# Reading a minibinder's interface with a TfoX/Sxy family protein

The starting design is an 84-residue minibinder that lays its second helix across strands and loops of its target, a TfoX/Sxy family protein from Flavobacterium frigidarium. All structures and outcomes here come from computation, with no affinities measured.

Target sequence: MPYNELLSIRITTILLENNCSFKEKKMFGGITFMINDKMCIGAMQDVIMLRVLPEFYDALLEENDVRPMDFIGRITAGFVYIDAEGFKAERQLKRWVAHGLDFA

Starting binder: NPNEKRTLKRTLKVDGFIVDVEMTNTSESEAKLFVKSVRPEAEGSVPETKDDVKAFMSFLVDVFEIIFNLKITLEIEPLEDLLQ

Modelled complex:
């Protein structure tokens, strides 16, 4: 499955602007960004998988472009998907990346 | 029964590999996650890097700790022996 190469480049640029040390790993047909050996943000084909601090999780889920992530049929608290409409603008994407950085 | 051993078995797909895992509670709040096998999904598949599989295993631990509210220890032989 091809991943969204453009999205991964956009995320990489933002991480570099923040002087973040990270490693890219291929996962789920996309690229995940590992920070401090934890998955924090993933560039999938059409969505971002994002790990957020528990204190923001419920509020973020109320946003139009944010959905809970489930794994093996179970909702995984602290993980969300961001739909493409939620990261078209660079300001929007920087906001999501900042959440992942705060988690890390 | 919280004193009984409980074992969860799952077959997972990771970027062209099939990963069989088994998780067994060692107490009410702790478990060991054992990776039983890692194999290519399809004939002629090119294996992903061992680092990608290792990263996926770390993700599994994090997610399973959240889902099951357990402290999980990953028990695995060297990935070189599993990833062939």
């Amino acid at each position: 499955m091809p991943y969204n190469e453009l999205l991964s480049i956009r995320i990489t640029t933002i991480l570099l602007e923040n002087n973040c040390s990270f490693k890219e790993k291929k996962m789920f047909g996309g690229i995940t960004f590992m920070i401090n050996d934890k998955m924090c943000i993933g560039a999938m084909q059409d969505v971002i998988m994002l790990r957020v601090l528990p204190e923001f999780y419920d509020a973020l889920l109320e946003e139009n472009d944010v959905r809970p992530m489930d794994f093996i049929g179970r909702i995984t608290a602290g993980f969300v998907y961001i739909d493409a409409e939620g990261f078209k603008a660079e300001r929007q994407l920087k906001r999501w990346v900042a959440h992942g950085l705060d988690f890390a | 029964n919280p004193n009984e051993k409980r074992t969860l078995k799952r077959t997972l797909k990771v970027d062209g590999f099939i990963v069989d895992v088994e998780m067994t509670n060692t107490s009410e709040s702790e478990a060991k996650l054992f990776v039983k096998s890692v194999r290519p999904e399809a004939e002629g598949s090119v294996p992903e890097t061992k680092d990608d599989v290792k990263a996926f295993m770390s993700f599994l631990v994090d997610v399973f700790e959240i889902i099951f509210n357990l402290k999980i220890t990953l028990e695995i032989e060297p990935l070189e022996d599993l990833l062939q």

Binder F56, F59, L60 and V63 cover a hydrophobic patch formed by target M27, F28, F71 and F79. Acidic binder residues meet lysines and an arginine around its rim. Each candidate alters the running best, initially this design, and substitutions always refer to the binder.

## F59Y/D62V

Binder F59 sits on the hydrophobic patch, and D62 forms salt bridges with target K38 and R51. Does F59Y/D62V retain, exceed or fall short of the starting design's binding?

It is predicted to retain it, in a different pose. Y59 hydrogen bonds to target T32 and the I31 backbone, while V62 rests on target K25 and M27. The new contacts may offset those lost, and the starting design stays.

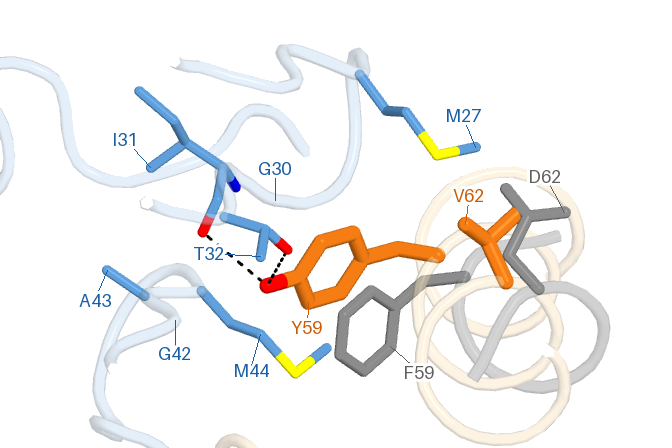
F59Y/D62V near target M27, I31 and T32, with old side chains gray, new ones orange and target residues blue. Each close-up shows one of several predicted models, with close polar atoms joined by dashes; only those that persist from model to model count as bonds in the text.

## D52E/F59L/L60Y

Binder D52 hydrogen bonds to the target K26 backbone, F59 covers the patch, and L60 touches target F71. Does D52E/F59L/L60Y weaken the interaction?

Yes, predicted binding falls sharply, and the candidate is dropped. No reliable pose emerges. Shrinking a central ring while enlarging its neighbor could spoil the fit, but no single substitution can be blamed.

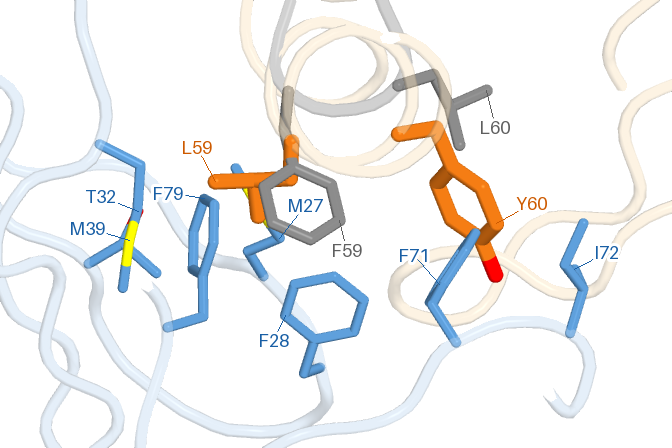
F59L/L60Y overlaid on the earlier pose, near target M27, F28, F71 and F79.

## D15Y/A55Q/I66L

Binder D15 hydrogen bonds to the backbone of target M27, F28 and G29. Binder A55 lies against target K25, and I66 against target T76, A77 and F79. Is binding up, down or flat after D15Y/A55Q/I66L?

Far down, by prediction, so the starting design remains. The model cannot place this binder with confidence, leaving no contacts to explain the loss.

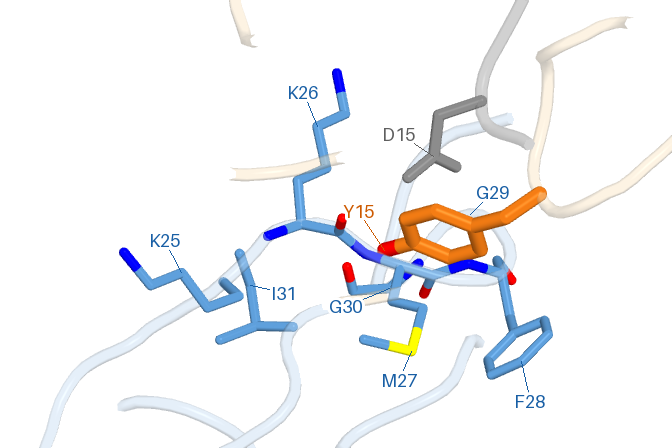
D15Y overlaid on the earlier pose, beside target M27, F28 and G29.

## L33E

Binder L33, in the first helix, has no lasting contact with the target. What is the likely effect of L33E?

A predicted gain, making this the running best. E33 only grazes target I72, but binder D51 and D52 now form salt bridges with target K23 and K25 respectively, and F59 reaches target M49. Binder D15 and D52 give up hydrogen bonds to the target backbone. The benefit seems indirect, through a shift in how the binder sits.

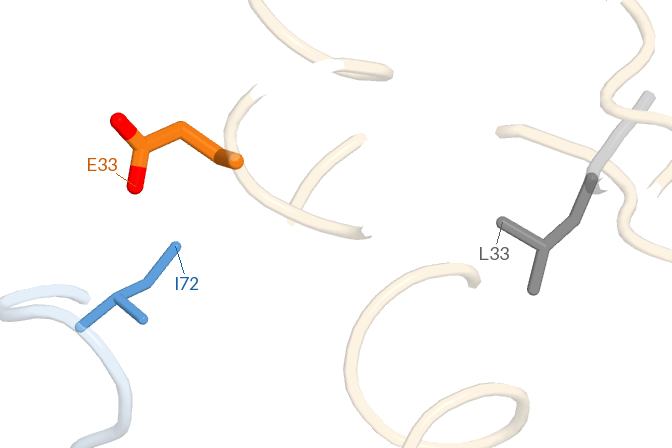
L33E beside target I72.

## S45D

Binder S45, on a strand, brushes target K26. Would it be true to say that S45D impairs recognition?

No, predicted recognition stays steady, and the running best is unchanged. D45 makes no stable contact, so the nearby lysine apparently offers this acid little.

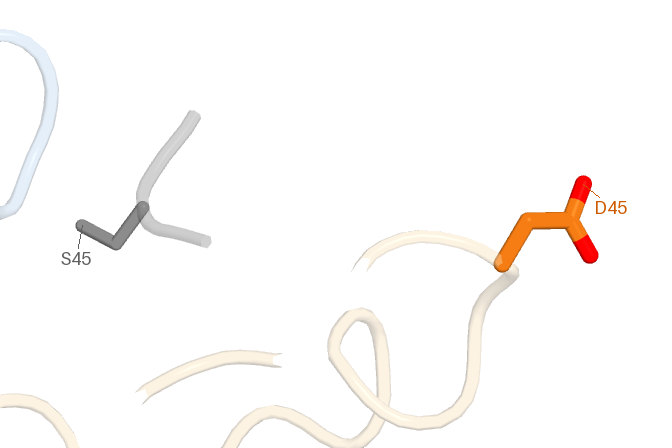
S45D, with no target residue close enough to draw.

## S45W

The same lightly touching serine now becomes a large aromatic residue. Does S45W match, exceed or trail the running best?

It matches it in the prediction and is not kept. W45 lies against target K26 and hydrogen bonds to its backbone, while binder F59 picks up target F79. Added contacts need not bring added benefit.

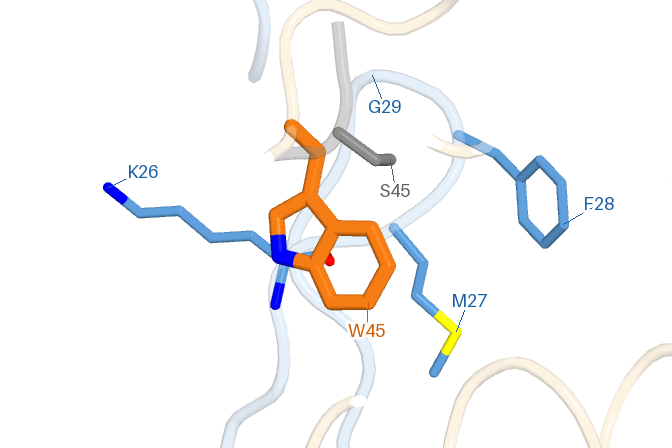
S45W near target K26, M27, F28 and G29.

## P40R

Binder P40, in the first helix, makes no regular contact with the target. Does P40R weaken the interaction?

No, the modelled interaction tightens, and P40R is carried forward. R40 only skims target F71 and I72, but binder S37 and E41 now meet target F71, and A55 meets target M27. Proline cannot donate a backbone hydrogen bond, so replacing it may let the helix settle closer to the target.

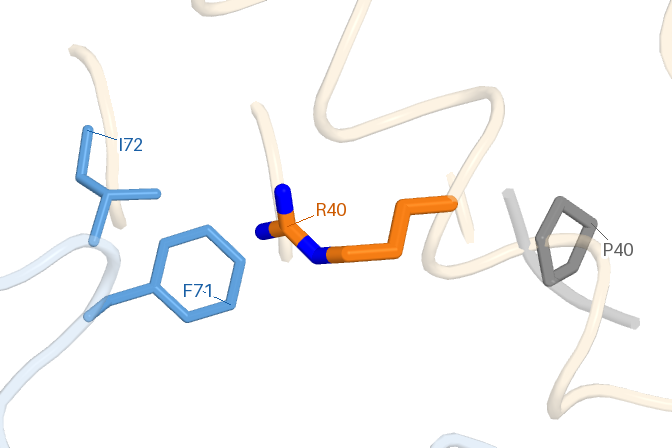
P40R near target F71 and I72.

## S37T/G44N/F68Y

Binder S37 touches target F71, G44 shares a backbone hydrogen bond with target G29, and F68 lies on target I72 and R74. Up, down or flat after S37T/G44N/F68Y?

Up, in the prediction, and all three join the running best. T37 grazes target I72, N44 keeps the backbone bond, and Y68 hydrogen bonds to target R74. Binder F59 also gains target M69 and F71, though L60 and V63 leave that ring. Tyrosine plausibly suits an arginine by offering both a flat face and a hydroxyl, but the credit belongs to the group.

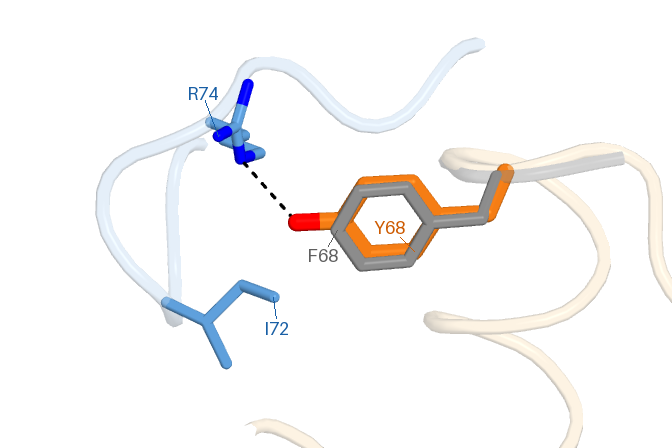
F68Y beside target I72 and R74.

## T37F/V46H/D62S

Binder T37 and V46 lightly touch target I72 and K26 respectively, while D62 pairs with target K38 and R51. What is T37F/V46H/D62S likely to do?

It brings a large predicted loss and is discarded. F37 settles on target I72, but H46 has no steady partner and S62 merely brushes target R51. The lost salt bridges may contribute, although D62V was tolerated alongside F59Y in another pose.

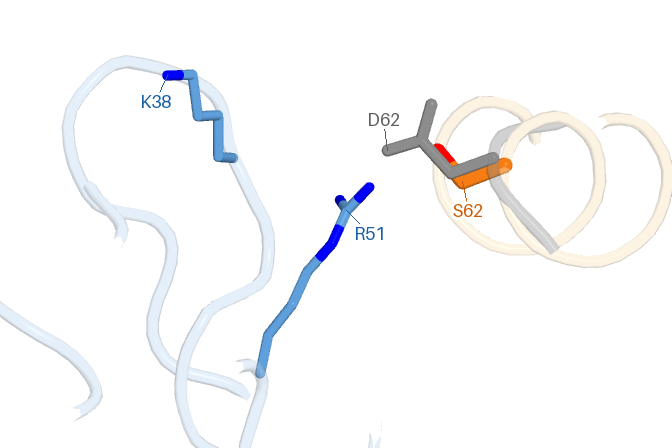
D62S near target K38 and R51.

## L70M

Binder L70 sits in a loop, without steady target contact. Is it true that L70M would impair recognition?

No, computed recognition holds level, and leucine stays. M70 does not engage the target either, as might be expected of a conservative swap outside the interface.

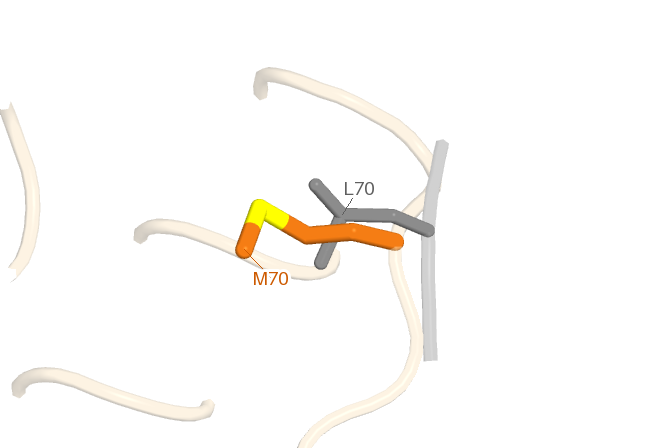
L70M, with no target residue within drawing range.

## F64A

Binder F64 rests on target I72. Does F64A retain, exceed or fall short of the running best's binding?

It is predicted to fall short and is set aside. A64 no longer reaches the target. Binder T37 moves onto target I72, but F59 loses target M69 and I67 loses target T76. The ring probably both covers the isoleucine and helps seat the helix.

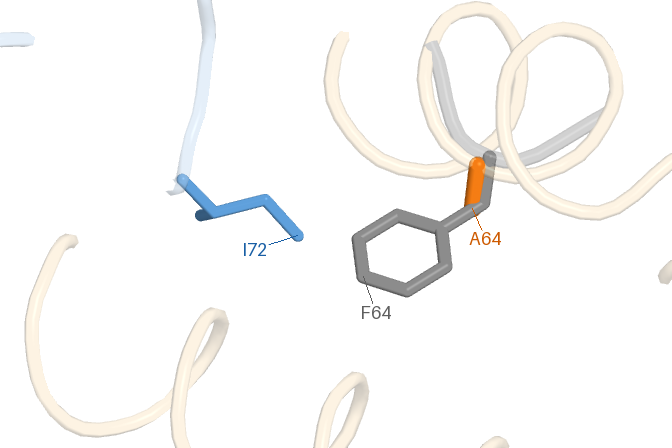
F64A beside target I72.

## E33Q/S45V/I67L

Binder E33 skims target I72 and R74, S45 now hydrogen bonds to the target F28 backbone, and I67 touches target I72, R74 and T76. Does E33Q/S45V/I67L weaken the interaction?

Yes, greatly in the model, so none is kept. Q33 still grazes target I72, and V45 trades the hydrogen bond for contact with target M27. L67 keeps its partners and adds a backbone hydrogen bond with target R74, yet binder F59, V63 and I66 lose contacts. Small changes may together unsettle the helix, and their shares cannot be separated.

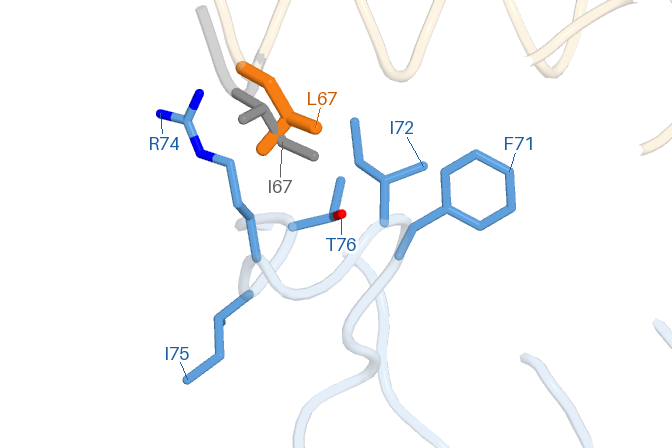
I67L near target I72, R74 and T76.

## P47L/L70M

Neither binder P47, on a strand, nor L70 holds a steady target contact. Is binding up, down or flat after P47L/L70M?

Up, as modelled, and the pair becomes part of the running best. L47 just reaches target M27, while M70 stays clear. Binder S45 now rests on target M27, and V46 pairs its backbone with that of target K26. Since L70M alone changed little, P47L is the likelier cause, perhaps freeing the strand to align with the target's.

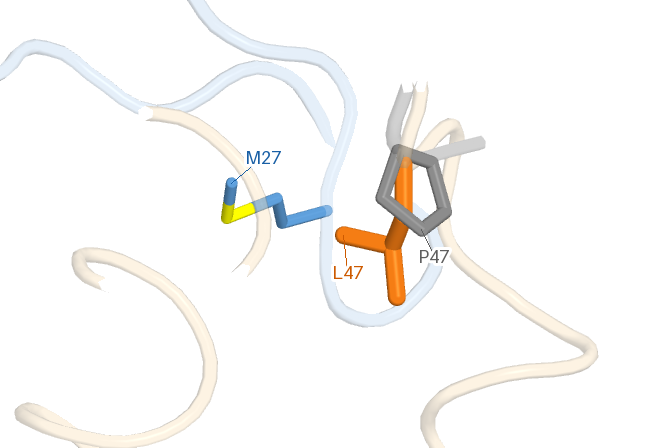
P47L beside target M27.

## E41D/A55L/L60I

Binder E41 and L60 both touch target F28 and F71, while A55 meets target K25, M27 and M34. What is the likely effect of E41D/A55L/L60I?

No real change is predicted, and the running best stands. D41 and I60 keep only target F28, and L55 reaches target M34 and D37. New contacts from binder E33 and T37 around target F71 and I72 may balance the losses, which include binder D51's salt bridge to target K25.

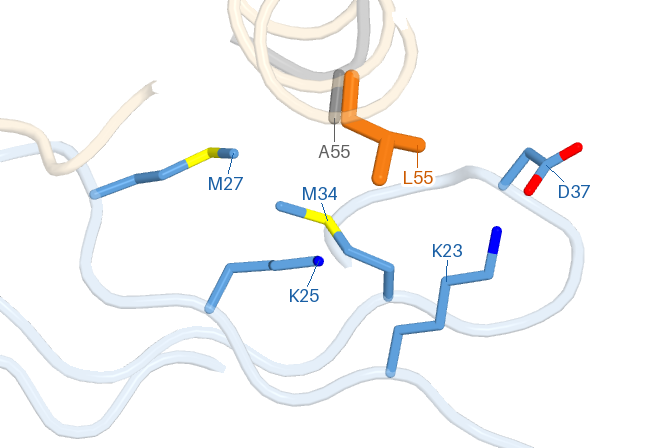
A55L near target K25, M27, M34 and D37.

## E41Q

Binder E41 lies against target F28 and F71. Would E41Q impair recognition?

No, predicted recognition is about the same, and glutamate stays. Q41 touches both rings too, suggesting that this contact does not depend on charge.

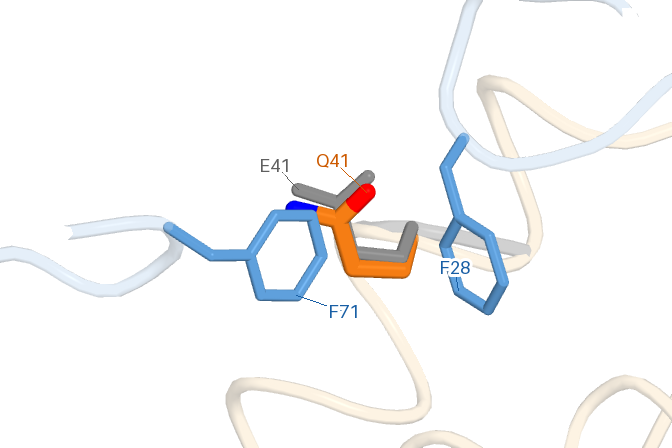
E41Q beside target F28 and F71.

## D52V

Binder D52 forms a salt bridge with target K25. Does D52V equal, beat or trail the running best?

It trails in predicted binding and is not adopted. V52 touches the lysine but cannot pair with its charge. Binder D51 also loses its bridge to that lysine, and A55 slips off target K25 and M27. The aspartate probably helps anchor this end of the helix.

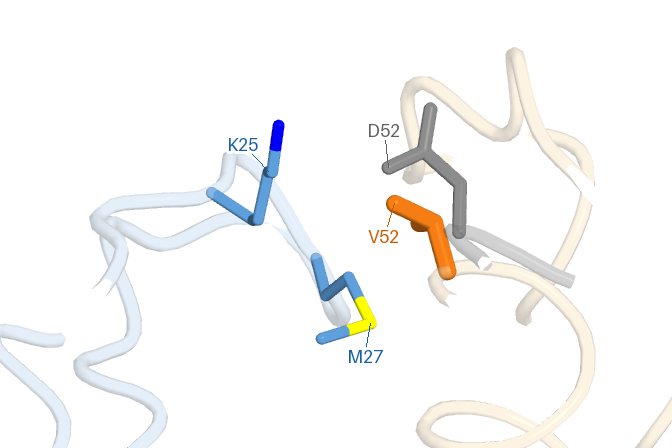
D52V near target K25 and M27.

## D51Y

Binder D51 forms salt bridges with target K23 and K25. Does D51Y weaken the interaction?

Yes, the predicted loss is large, and aspartate stays. Y51 only brushes target K26 and M27, while binder N44, A55 and V63 lose packing contacts. A bulky neutral ring seems a poor replacement for an acid between lysines.

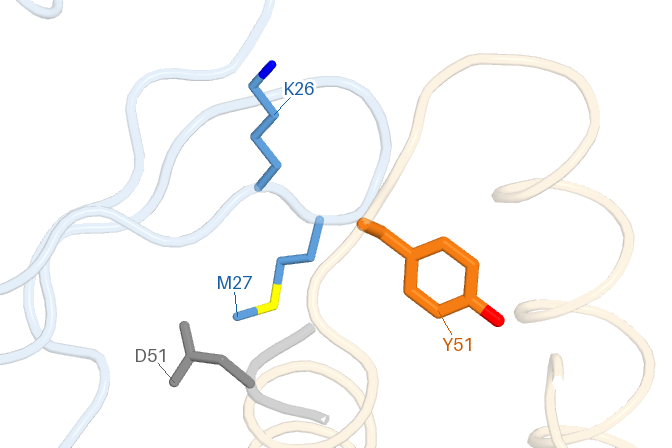
D51Y near target K26 and M27.

## What this target wants

The overall best carries L33E/S37T/P40R/G44N/P47L/F68Y/L70M. Its interface is confidently modelled, and its predicted binding is far better than the starting design's.

Final binder: NPNEKRTLKRTLKVDGFIVDVEMTNTSESEAKEFVKTVRREAENSVLETKDDVKAFMSFLVDVFEIIYNMKITLEIEPLEDLLQ

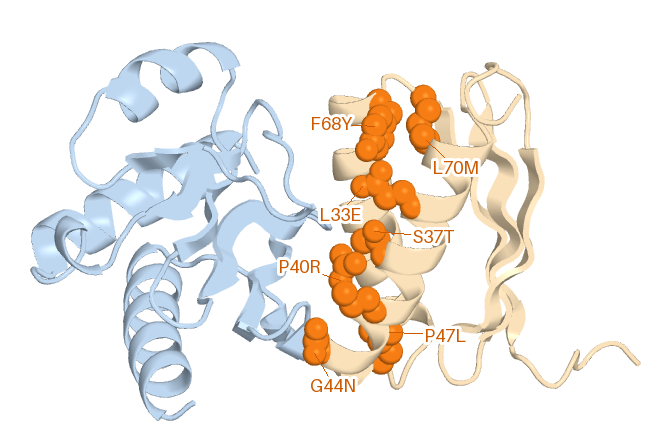
The final complex, with the target pale blue, the binder pale orange and side chains changed from the start as orange spheres.

The predictions favor a hydrophobic helix face. Binder F56, F59 and L60 cover the patch around target M27, F28 and F71, while V63, F64, I66 and I67 extend over target I72, T76 and F79. Of these, F64 has the clearest individual support.

At the rim, they favor aspartates at binder 51 and 52, facing target K23 and K25. The best design also sets D62 against target R51 and Y68 against target R74, though neither was tested alone. Binder residues 44 to 46 hydrogen bond to the target backbone at K26, F28 and G29, and replacing the nearby prolines at binder 40 and 47 appears helpful, as does glutamate at 33.

The predictions argue against swapping the acids at binder 51 and 52 for hydrophobic or aromatic residues, or trimming F64 to alanine. Binder positions 41 and 70 look more forgiving.